# Mutations in an antibody Fv designed against 8-oxo-dGTP diphosphatase

The target was 8-oxo-dGTP diphosphatase from Deferribacterales.

Target sequence (residues unprefixed below): MTDVAAAVIFKDNKVFLARRGAAQRLGGFWEFPGGKIEQGESGAEAIIREIKEELGINVQVGGLIGQCVHHYDTWSIRLIVYECDWISGRLVPRVHDDTAWVGADELASYSLAPADVHFVEPVRAIMLSRA

Starting heavy (HC) and light (LC) chains, each numbered sequentially: VH: EVQLQESGPSLVKPSQTLSLTCSVTGDSIDDDILSWIRKFPGNKLEYMGYIFEVSYHNYHPSLKSRISITRDTSKNQYYLQLNSVTTEDTATYYCAREGGAYWGQGTSVTVSS VL: DIVLTQSPATLSVTPGDSVSLSCRASQSVSKRLHWYQQKSHESPRLLIKYKNPPNSGIPSRFSGSGSGTDFTLSINSVETEDFGMYFCQQDRIFPYTFGGGTKLEIK

Predicted complex (target, then binder):
Amino acid sequence: MTDVAAAVIFKDNKVFLARRGAAQRLGGFWEFPGGKIEQGESGAEAIIREIKEELGINVQVGGLIGQCVHHYDTWSIRLIVYECDWISGRLVPRVHDDTAWVGADELASYSLAPADVHFVEPVRAIMLSRA
Amino acid sequence: EVQLQESGPSLVKPSQTLSLTCSVTGDSIDDDILSWIRKFPGNKLEYMGYIFEVSYHNYHPSLKSRISITRDTSKNQYYLQLNSVTTEDTATYYCAREGGAYWGQGTSVTVSS
Amino acid sequence: DIVLTQSPATLSVTPGDSVSLSCRASQSVSKRLHWYQQKSHESPRLLIKYKNPPNSGIPSRFSGSGSGTDFTLSINSVETEDFGMYFCQQDRIFPYTFGGGTKLEIK
């Protein structure tokens, strides 16, 4: 079981999605970006590190949206999802092959990784409450 | 060497259910997107949908009420079920995986009385 | 649904000619546009996938270009085995869709 932190990054009533590269595990699925929480690291620290490394931007980590355990065929994760806000930096995707800023009504049109799908409705609700 | 092979009936009557099997050899179907695509007379291709894992799926909106894609990892097979067929479902059916990197040979299905 | 419009519908050429096949999307698909070849009585074969050839079996005479809504498949010096149908396909937004195809035939 691997603990993975994921960032729901808000900007201008939209949230950020990134598409996993074809060579990565789950290649071709969209995701809320993030990464494995390393030993001695909090979820917030992992998000700040991973988002900077993968996308070149700085985010402020907010509240916990939720978590879920997802069992894939040969491996399992606990996905821990945080509300985040864009602070600064230039978006430079280093590992993802596509990116999008999506509105509340568009979110369900993206083929999200199965673990991330659990958060579509919670995230949509937050987006609508922020509007 | 990865190979996909479709099998099933070549003739189905209107209102019946079309059931097809994709048998995969040379690699496991675990943790992969498993797709069905069909080619109509006149060379029009339609991405029917896919399954990932046991129950995570996306289906073409026009088929959503009558399509089911399932799998059996112990047999290394996945399946298409299309209910209530009409003559408009006459097509060559392909199984495909890994975003179109591997395709079966295709199986021709005619829907006719 | 994203509509992919391919042109021309048919392209007649002599082996050795260089050709370009067009695919236009009804809305941006970014770089998520792929090209397939289908010869008579065969299954589609993936020629070009985003950023990389899918594997080492694709001849270097095939190349893809474009992004957003306008895409081109180029075939430098067509060979006799290249005749057949060519389809573009987008996989950015579900349902994934194919273009209507371009038939490449001998003049």

All structures were modelled, so every effect on binding is a prediction rather than a measurement.

## HC F52->L and HC Y56->H

These CDR-H2 mutations left the modelled interface about as good as before. The smaller side chains still packed against F29 and P114, and histidine preserved the hydrogen bond to the L112 backbone. HC L52 lost Y72 and HC H56 lost V117, apparently at little net cost. The starting design remained the current lead.

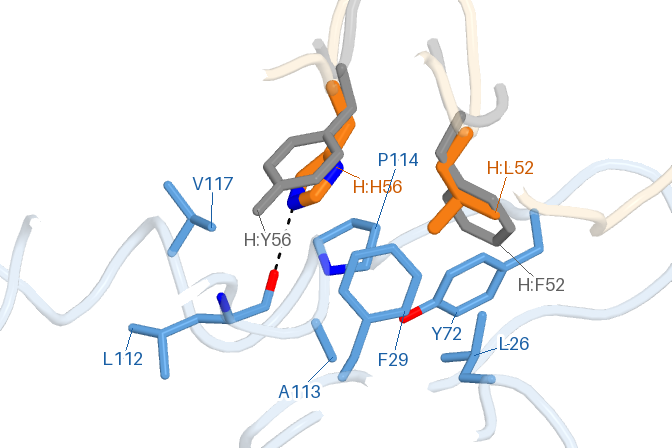
HC F52->L and HC Y56->H, with old side chains gray, new ones orange and target residues, including F29, Y72 and P114, blue. These views use one predicted model apiece and draw its polar contacts as dashes; the text follows the consensus of the predictions, so the two can differ.

## HC I33->M, LC I93->L and LC F94->L

This variant was expected to be a far stronger binder and became the current lead. In CDR-L3, LC F94 had only grazed S109 and S111; leucine packed against both and formed a backbone-to-backbone hydrogen bond with S109. LC L93 added S109 to its Y110 contact, while HC M33 stayed against F29. A closer CDR-L3 fit may explain the gain, although no mutation was tested alone.

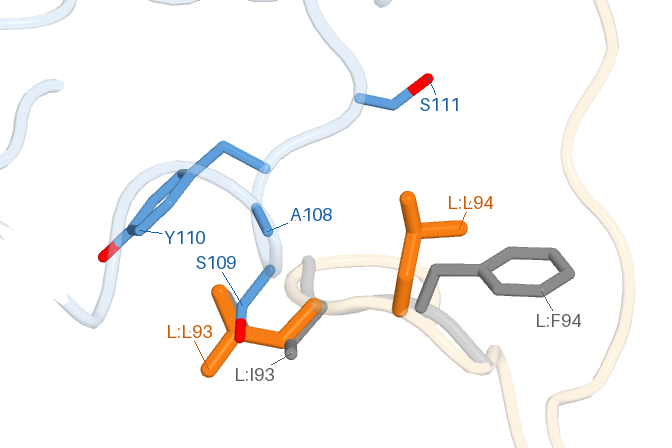
LC I93->L and LC F94->L beside S109, Y110 and S111.

## HC E53->H

Histidine at this CDR-H2 position made no appreciable difference to predicted binding and was not kept. Like glutamate, it hydrogen-bonded to H70 and touched P114, although packing against H70 and Y72 disappeared. The negative charge therefore seemed dispensable.

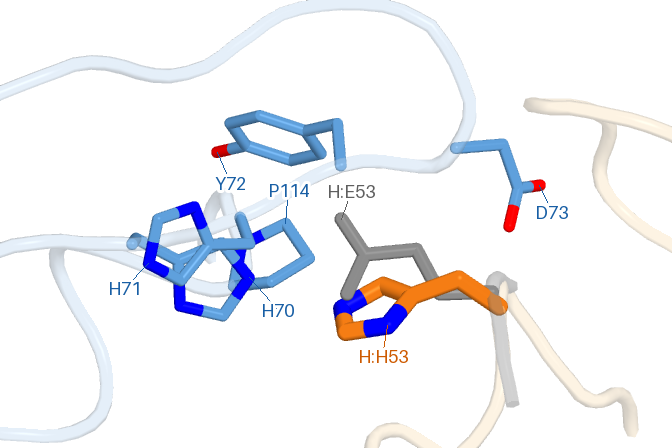
HC E53->H with H70, Y72 and P114.

## HC D30->T, HC D32->R and HC G99->A

The modelled interface improved, and all three mutations were carried forward. In CDR-H1, HC D30 had placed a negative charge near D73. Neutral threonine kept the packing, plausibly relieving repulsion. Neither HC position 32 nor 99 contacted the target steadily, before or after, so their contributions were unclear. Elsewhere, LC R32 gained packing against D98.

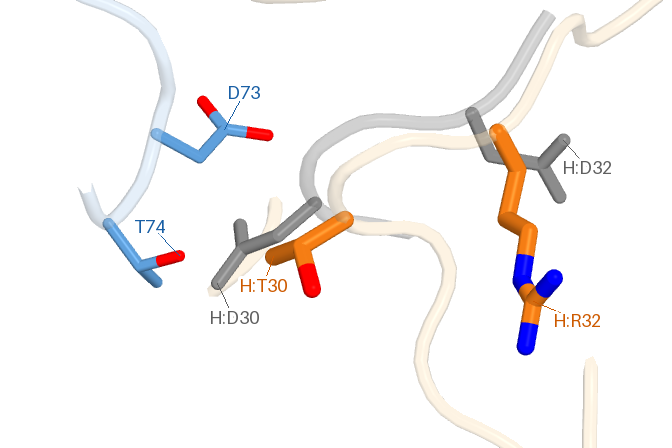
HC D30->T and HC D32->R with D73 and T74.

## HC E53->W, HC Y56->W and LC R92->M

A far weaker binder was expected from this combination, which was discarded. In the current lead, HC E53 hydrogen-bonded to H70, HC Y56 lay against F29, P114 and V117, and LC R92 formed a salt bridge with D98. The variant could not be placed reliably on the target, leaving tryptophan crowding and the lost charges as possible explanations only.

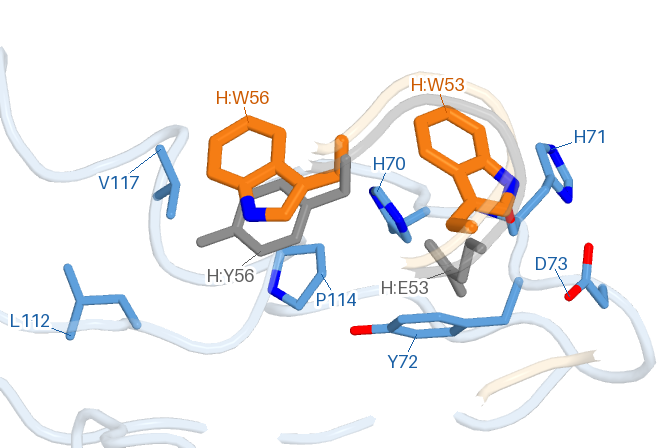
HC E53->W and HC Y56->W with H70, Y72, P114 and V117.

## HC G100->D

Predicted binding was essentially unchanged by this CDR-H3 mutation, and the current lead stood. Neither glycine nor aspartate made a lasting target contact, which probably explained the tolerance.

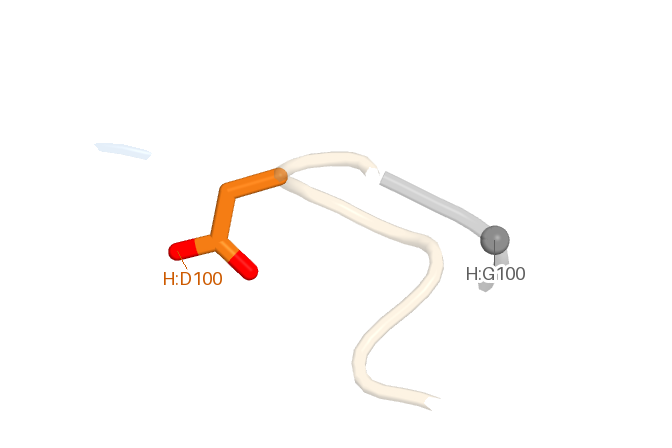
HC G100->D, with the old binder overlaid on the new pose and no target residue near enough to draw.

## HC Y50->F, LC D91->G and LC L94->R

With these mutations the modelled interface deteriorated sharply, and none was retained. They removed the HC Y50 hydroxyl that bonded to S111, the LC D91 carboxylate that paired with R19, and the leucine that fitted against S109 and S111. Any of these losses could have mattered, but no dependable binding orientation emerged to distinguish them.

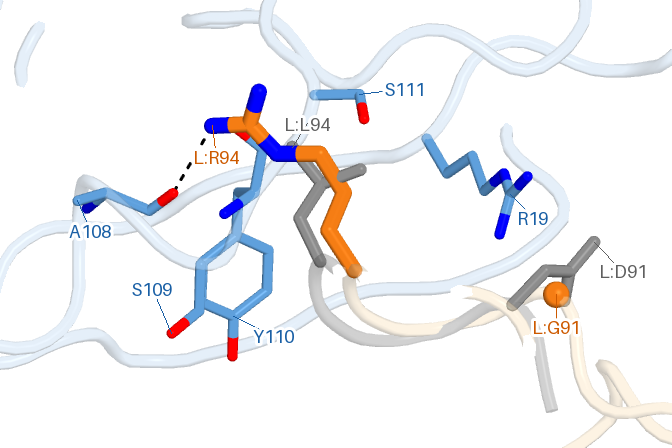
LC D91->G and LC L94->R with R19, S109 and S111.

## LC S30->G and LC Y96->F

This pair was expected to give a stronger binder and became the current lead. The mutated sites explained little: LC position 30 in CDR-L1 lost a marginal contact with D98, and LC position 96 in CDR-L3 still only brushed S111. However, LC R92 switched its salt bridge from D98 to E106 and gained packing and a hydrogen bond with Y110, while HC Y50 lost its bond to S111. The benefit may thus have been indirect.

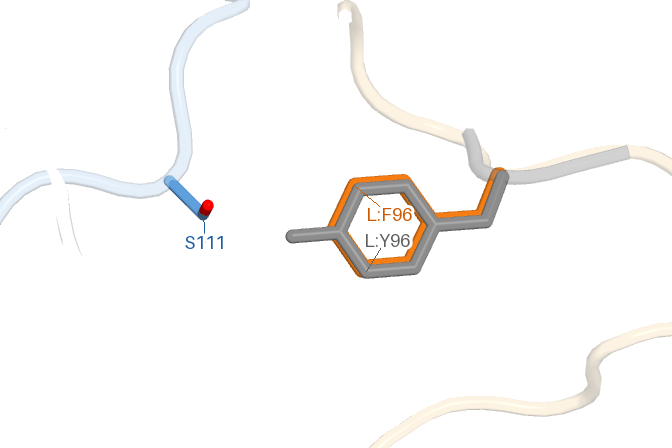
LC Y96->F beside S111.

## HC F52->V

Valine alone improved the modelled interface and was carried forward. It kept phenylalanine's contacts with F29 and P114 but gave up L26 and Y72. Meanwhile, HC D31 exchanged hydrogen bonds with D73 and T74 for a salt bridge with R25 and a backbone hydrogen bond with L26. The compact side chain may have let CDR-H1 reach a better charge partner. Leucine had brought no gain here, but it was larger, still touched L26 and came with another mutation.

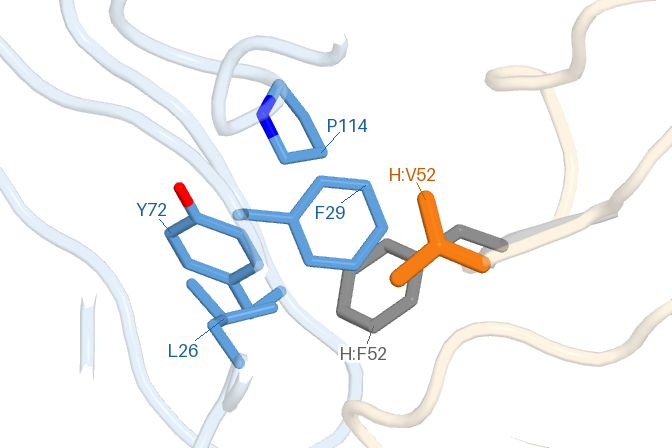
HC F52->V among L26, F29, Y72 and P114.

## LC K31->R, LC R32->A and LC P54->L

The variant was expected to be a weaker binder and was dropped. In CDR-L1, LC R32 had packed against R19, W30 and D98 and formed a salt bridge with D98; alanine scarcely reached the target. That loss probably outweighed any relief of repulsion with R19. LC R31 preserved lysine's packing against D98, and LC position 54 remained without steady contact.

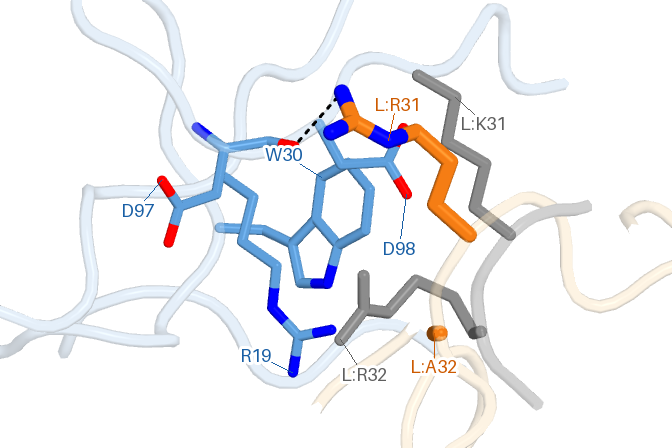
LC K31->R and LC R32->A near R19, W30 and D98.

## HC D31->N, LC R32->T and LC R92->G

Here the modelled interface deteriorated greatly, leaving the current lead in place. HC N31 still touched R25 but lost the salt bridge and the hydrogen bonds to L26 and W75. LC T32 and LC G92 made only glancing contacts, without the salt bridges to D98 and E106. Removing charge pairs across both chains was the likely cause, although their shares could not be separated.

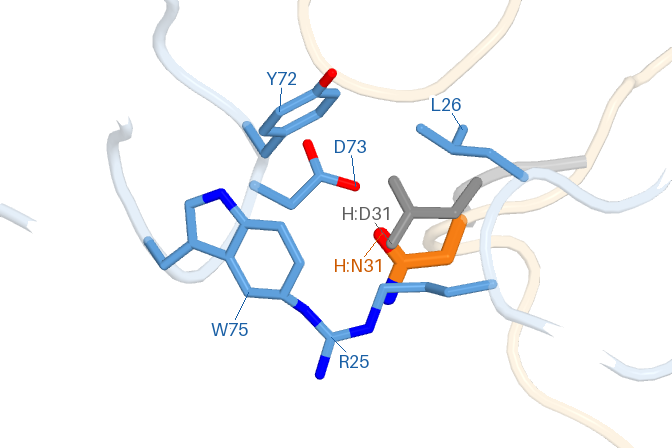
HC D31->N with R25, L26, D73 and W75.

## HC R32->K, LC R92->G and LC L94->I

These mutations were expected to make a much weaker binder and were not adopted. In the current lead, HC R32 hydrogen-bonded to the A22 backbone, LC R92 engaged E106 and Y110, and LC L94 rested against S109 and S111. Glycine was the most drastic substitution, but the variant's placement was too uncertain to exclude harm from the conservative ones.

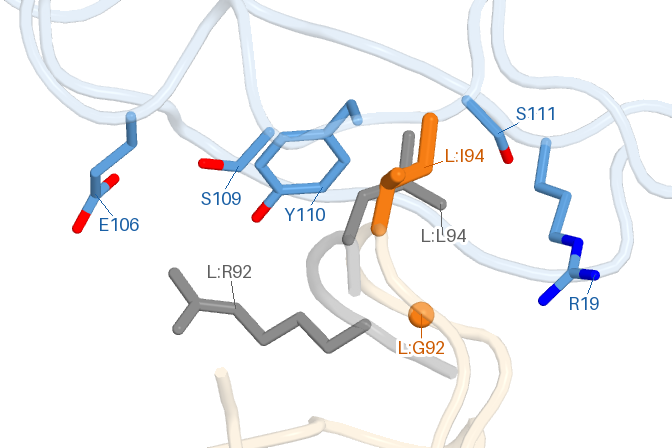
LC R92->G and LC L94->I with E106, S109, Y110 and S111.

## HC Y56->G, LC P53->T and LC R92->K

The modelled interface deteriorated, so this variant was set aside. Glycine removed the ring that had covered nonpolar P114 and V117. LC K92 kept the positive charge and the Y110 hydrogen bond but not the E106 salt bridge, suggesting that arginine's broader guanidinium group better served both partners. LC position 53 made no steady contact in either form.

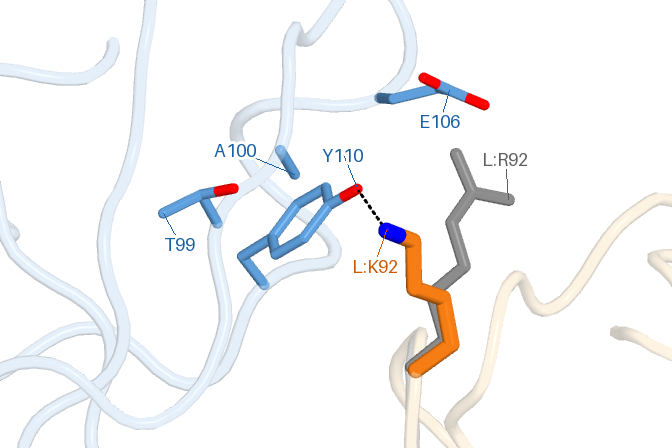
LC R92->K beside E106 and Y110.

## HC D31->E, HC R32->K and HC Y50->W

This variant was expected to bind about as well as the current lead and did not replace it. HC E31 preserved the R25 salt bridge and W75 hydrogen bond, and HC W50 still packed against F29, while HC K32 lost the bond to A22. Conserving the acid and an aromatic ring apparently sufficed.

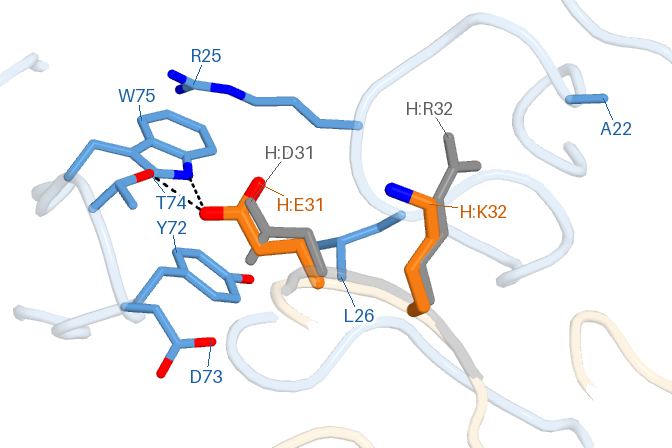
HC D31->E and HC R32->K with A22, R25 and W75.

## HC Y50->L, HC E53->N and LC K31->N

A large deterioration of the modelled interface ruled out this combination. HC L50 lost contact with F29 and S111, HC N53 lacked the H70 hydrogen bond, and LC N31 only skimmed D97 and D98. HC D31 also left R25 and L26 and returned to D73 and T74. The shorter side chains may together have failed to support the current lead's arrangement.

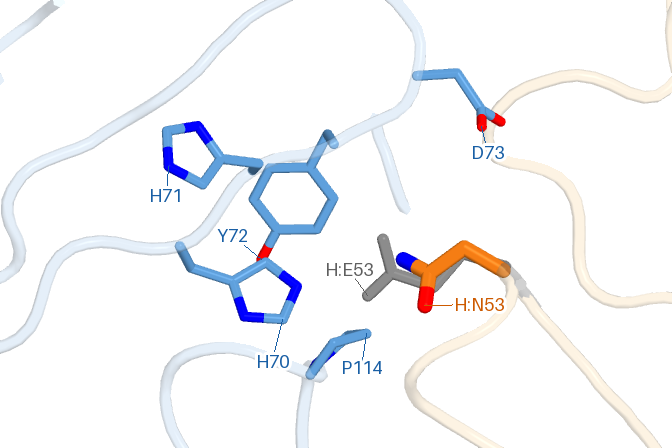
HC E53->N near H70, Y72 and P114.

## LC K31->G and LC R92->S

The pair was expected to yield a far weaker binder and was rejected. It removed the lysine lying against D98 and the arginine bonded to E106 and Y110. Losing long, positive side chains near acidic residues was a plausible cause, but no trustworthy arrangement of the complex was obtained.

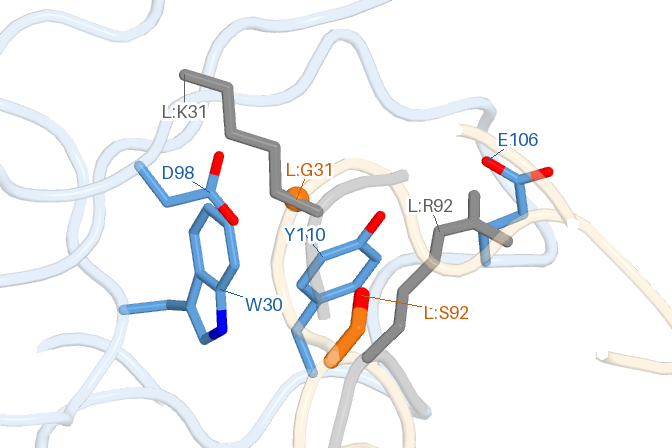
LC K31->G and LC R92->S with D98, E106 and Y110.

## The resulting design

The best design was the lead established by HC F52->V. It also carried HC D30->T, HC D32->R, HC I33->M, HC G99->A, LC S30->G, LC I93->L, LC F94->L and LC Y96->F. Its interface was modelled with confidence, and it was expected to be a far stronger binder than the starting Fv.

Final sequence: VH: EVQLQESGPSLVKPSQTLSLTCSVTGDSITDRMLSWIRKFPGNKLEYMGYIVEVSYHNYHPSLKSRISITRDTSKNQYYLQLNSVTTEDTATYYCAREAGAYWGQGTSVTVSS VL: DIVLTQSPATLSVTPGDSVSLSCRASQSVGKRLHWYQQKSHESPRLLIKYKNPPNSGIPSRFSGSGSGTDFTLSINSVETEDFGMYFCQQDRLLPFTFGGGTKLEIK

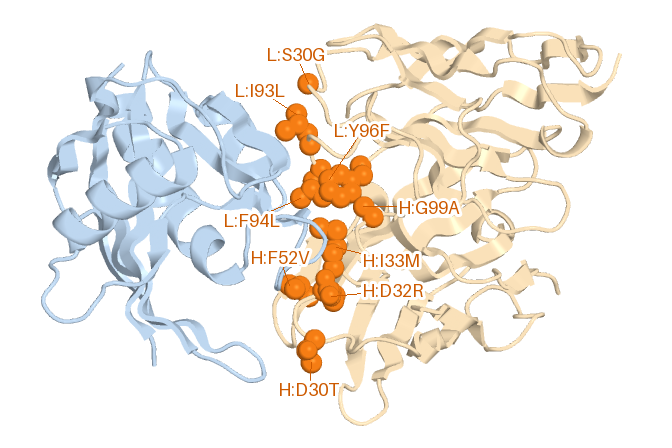
The final complex, with the target pale blue, the binder pale orange and side chains differing from the start as orange spheres.

## What the predictions favored

Around F29, P114 and V117, the predictions favored hydrophobic packing, with aromatic rings at HC 50 and 56 and a compact valine at HC 52. Along S109 to S111, they favored leucines at LC 93 and 94, which arrived together with HC M33 against F29.

Elsewhere they favored complementary polar groups: an acid at HC 31 for R25, aspartate at LC 91 for R19, arginines at LC 32 and 92 for D98 and E106, and a hydrogen-bonding partner for H70 at HC 53. Near D73, which paired with framework HC R71, neutral HC T30 appeared preferable to an acid.

Changes to avoid were those that stripped these salt bridges, removed the aromatic rings or put tryptophans at both HC 53 and 56. Every variant replacing LC R92 was predicted to bind more weakly. These cautions all came from combined mutations, so the cost of each single change remained an inference.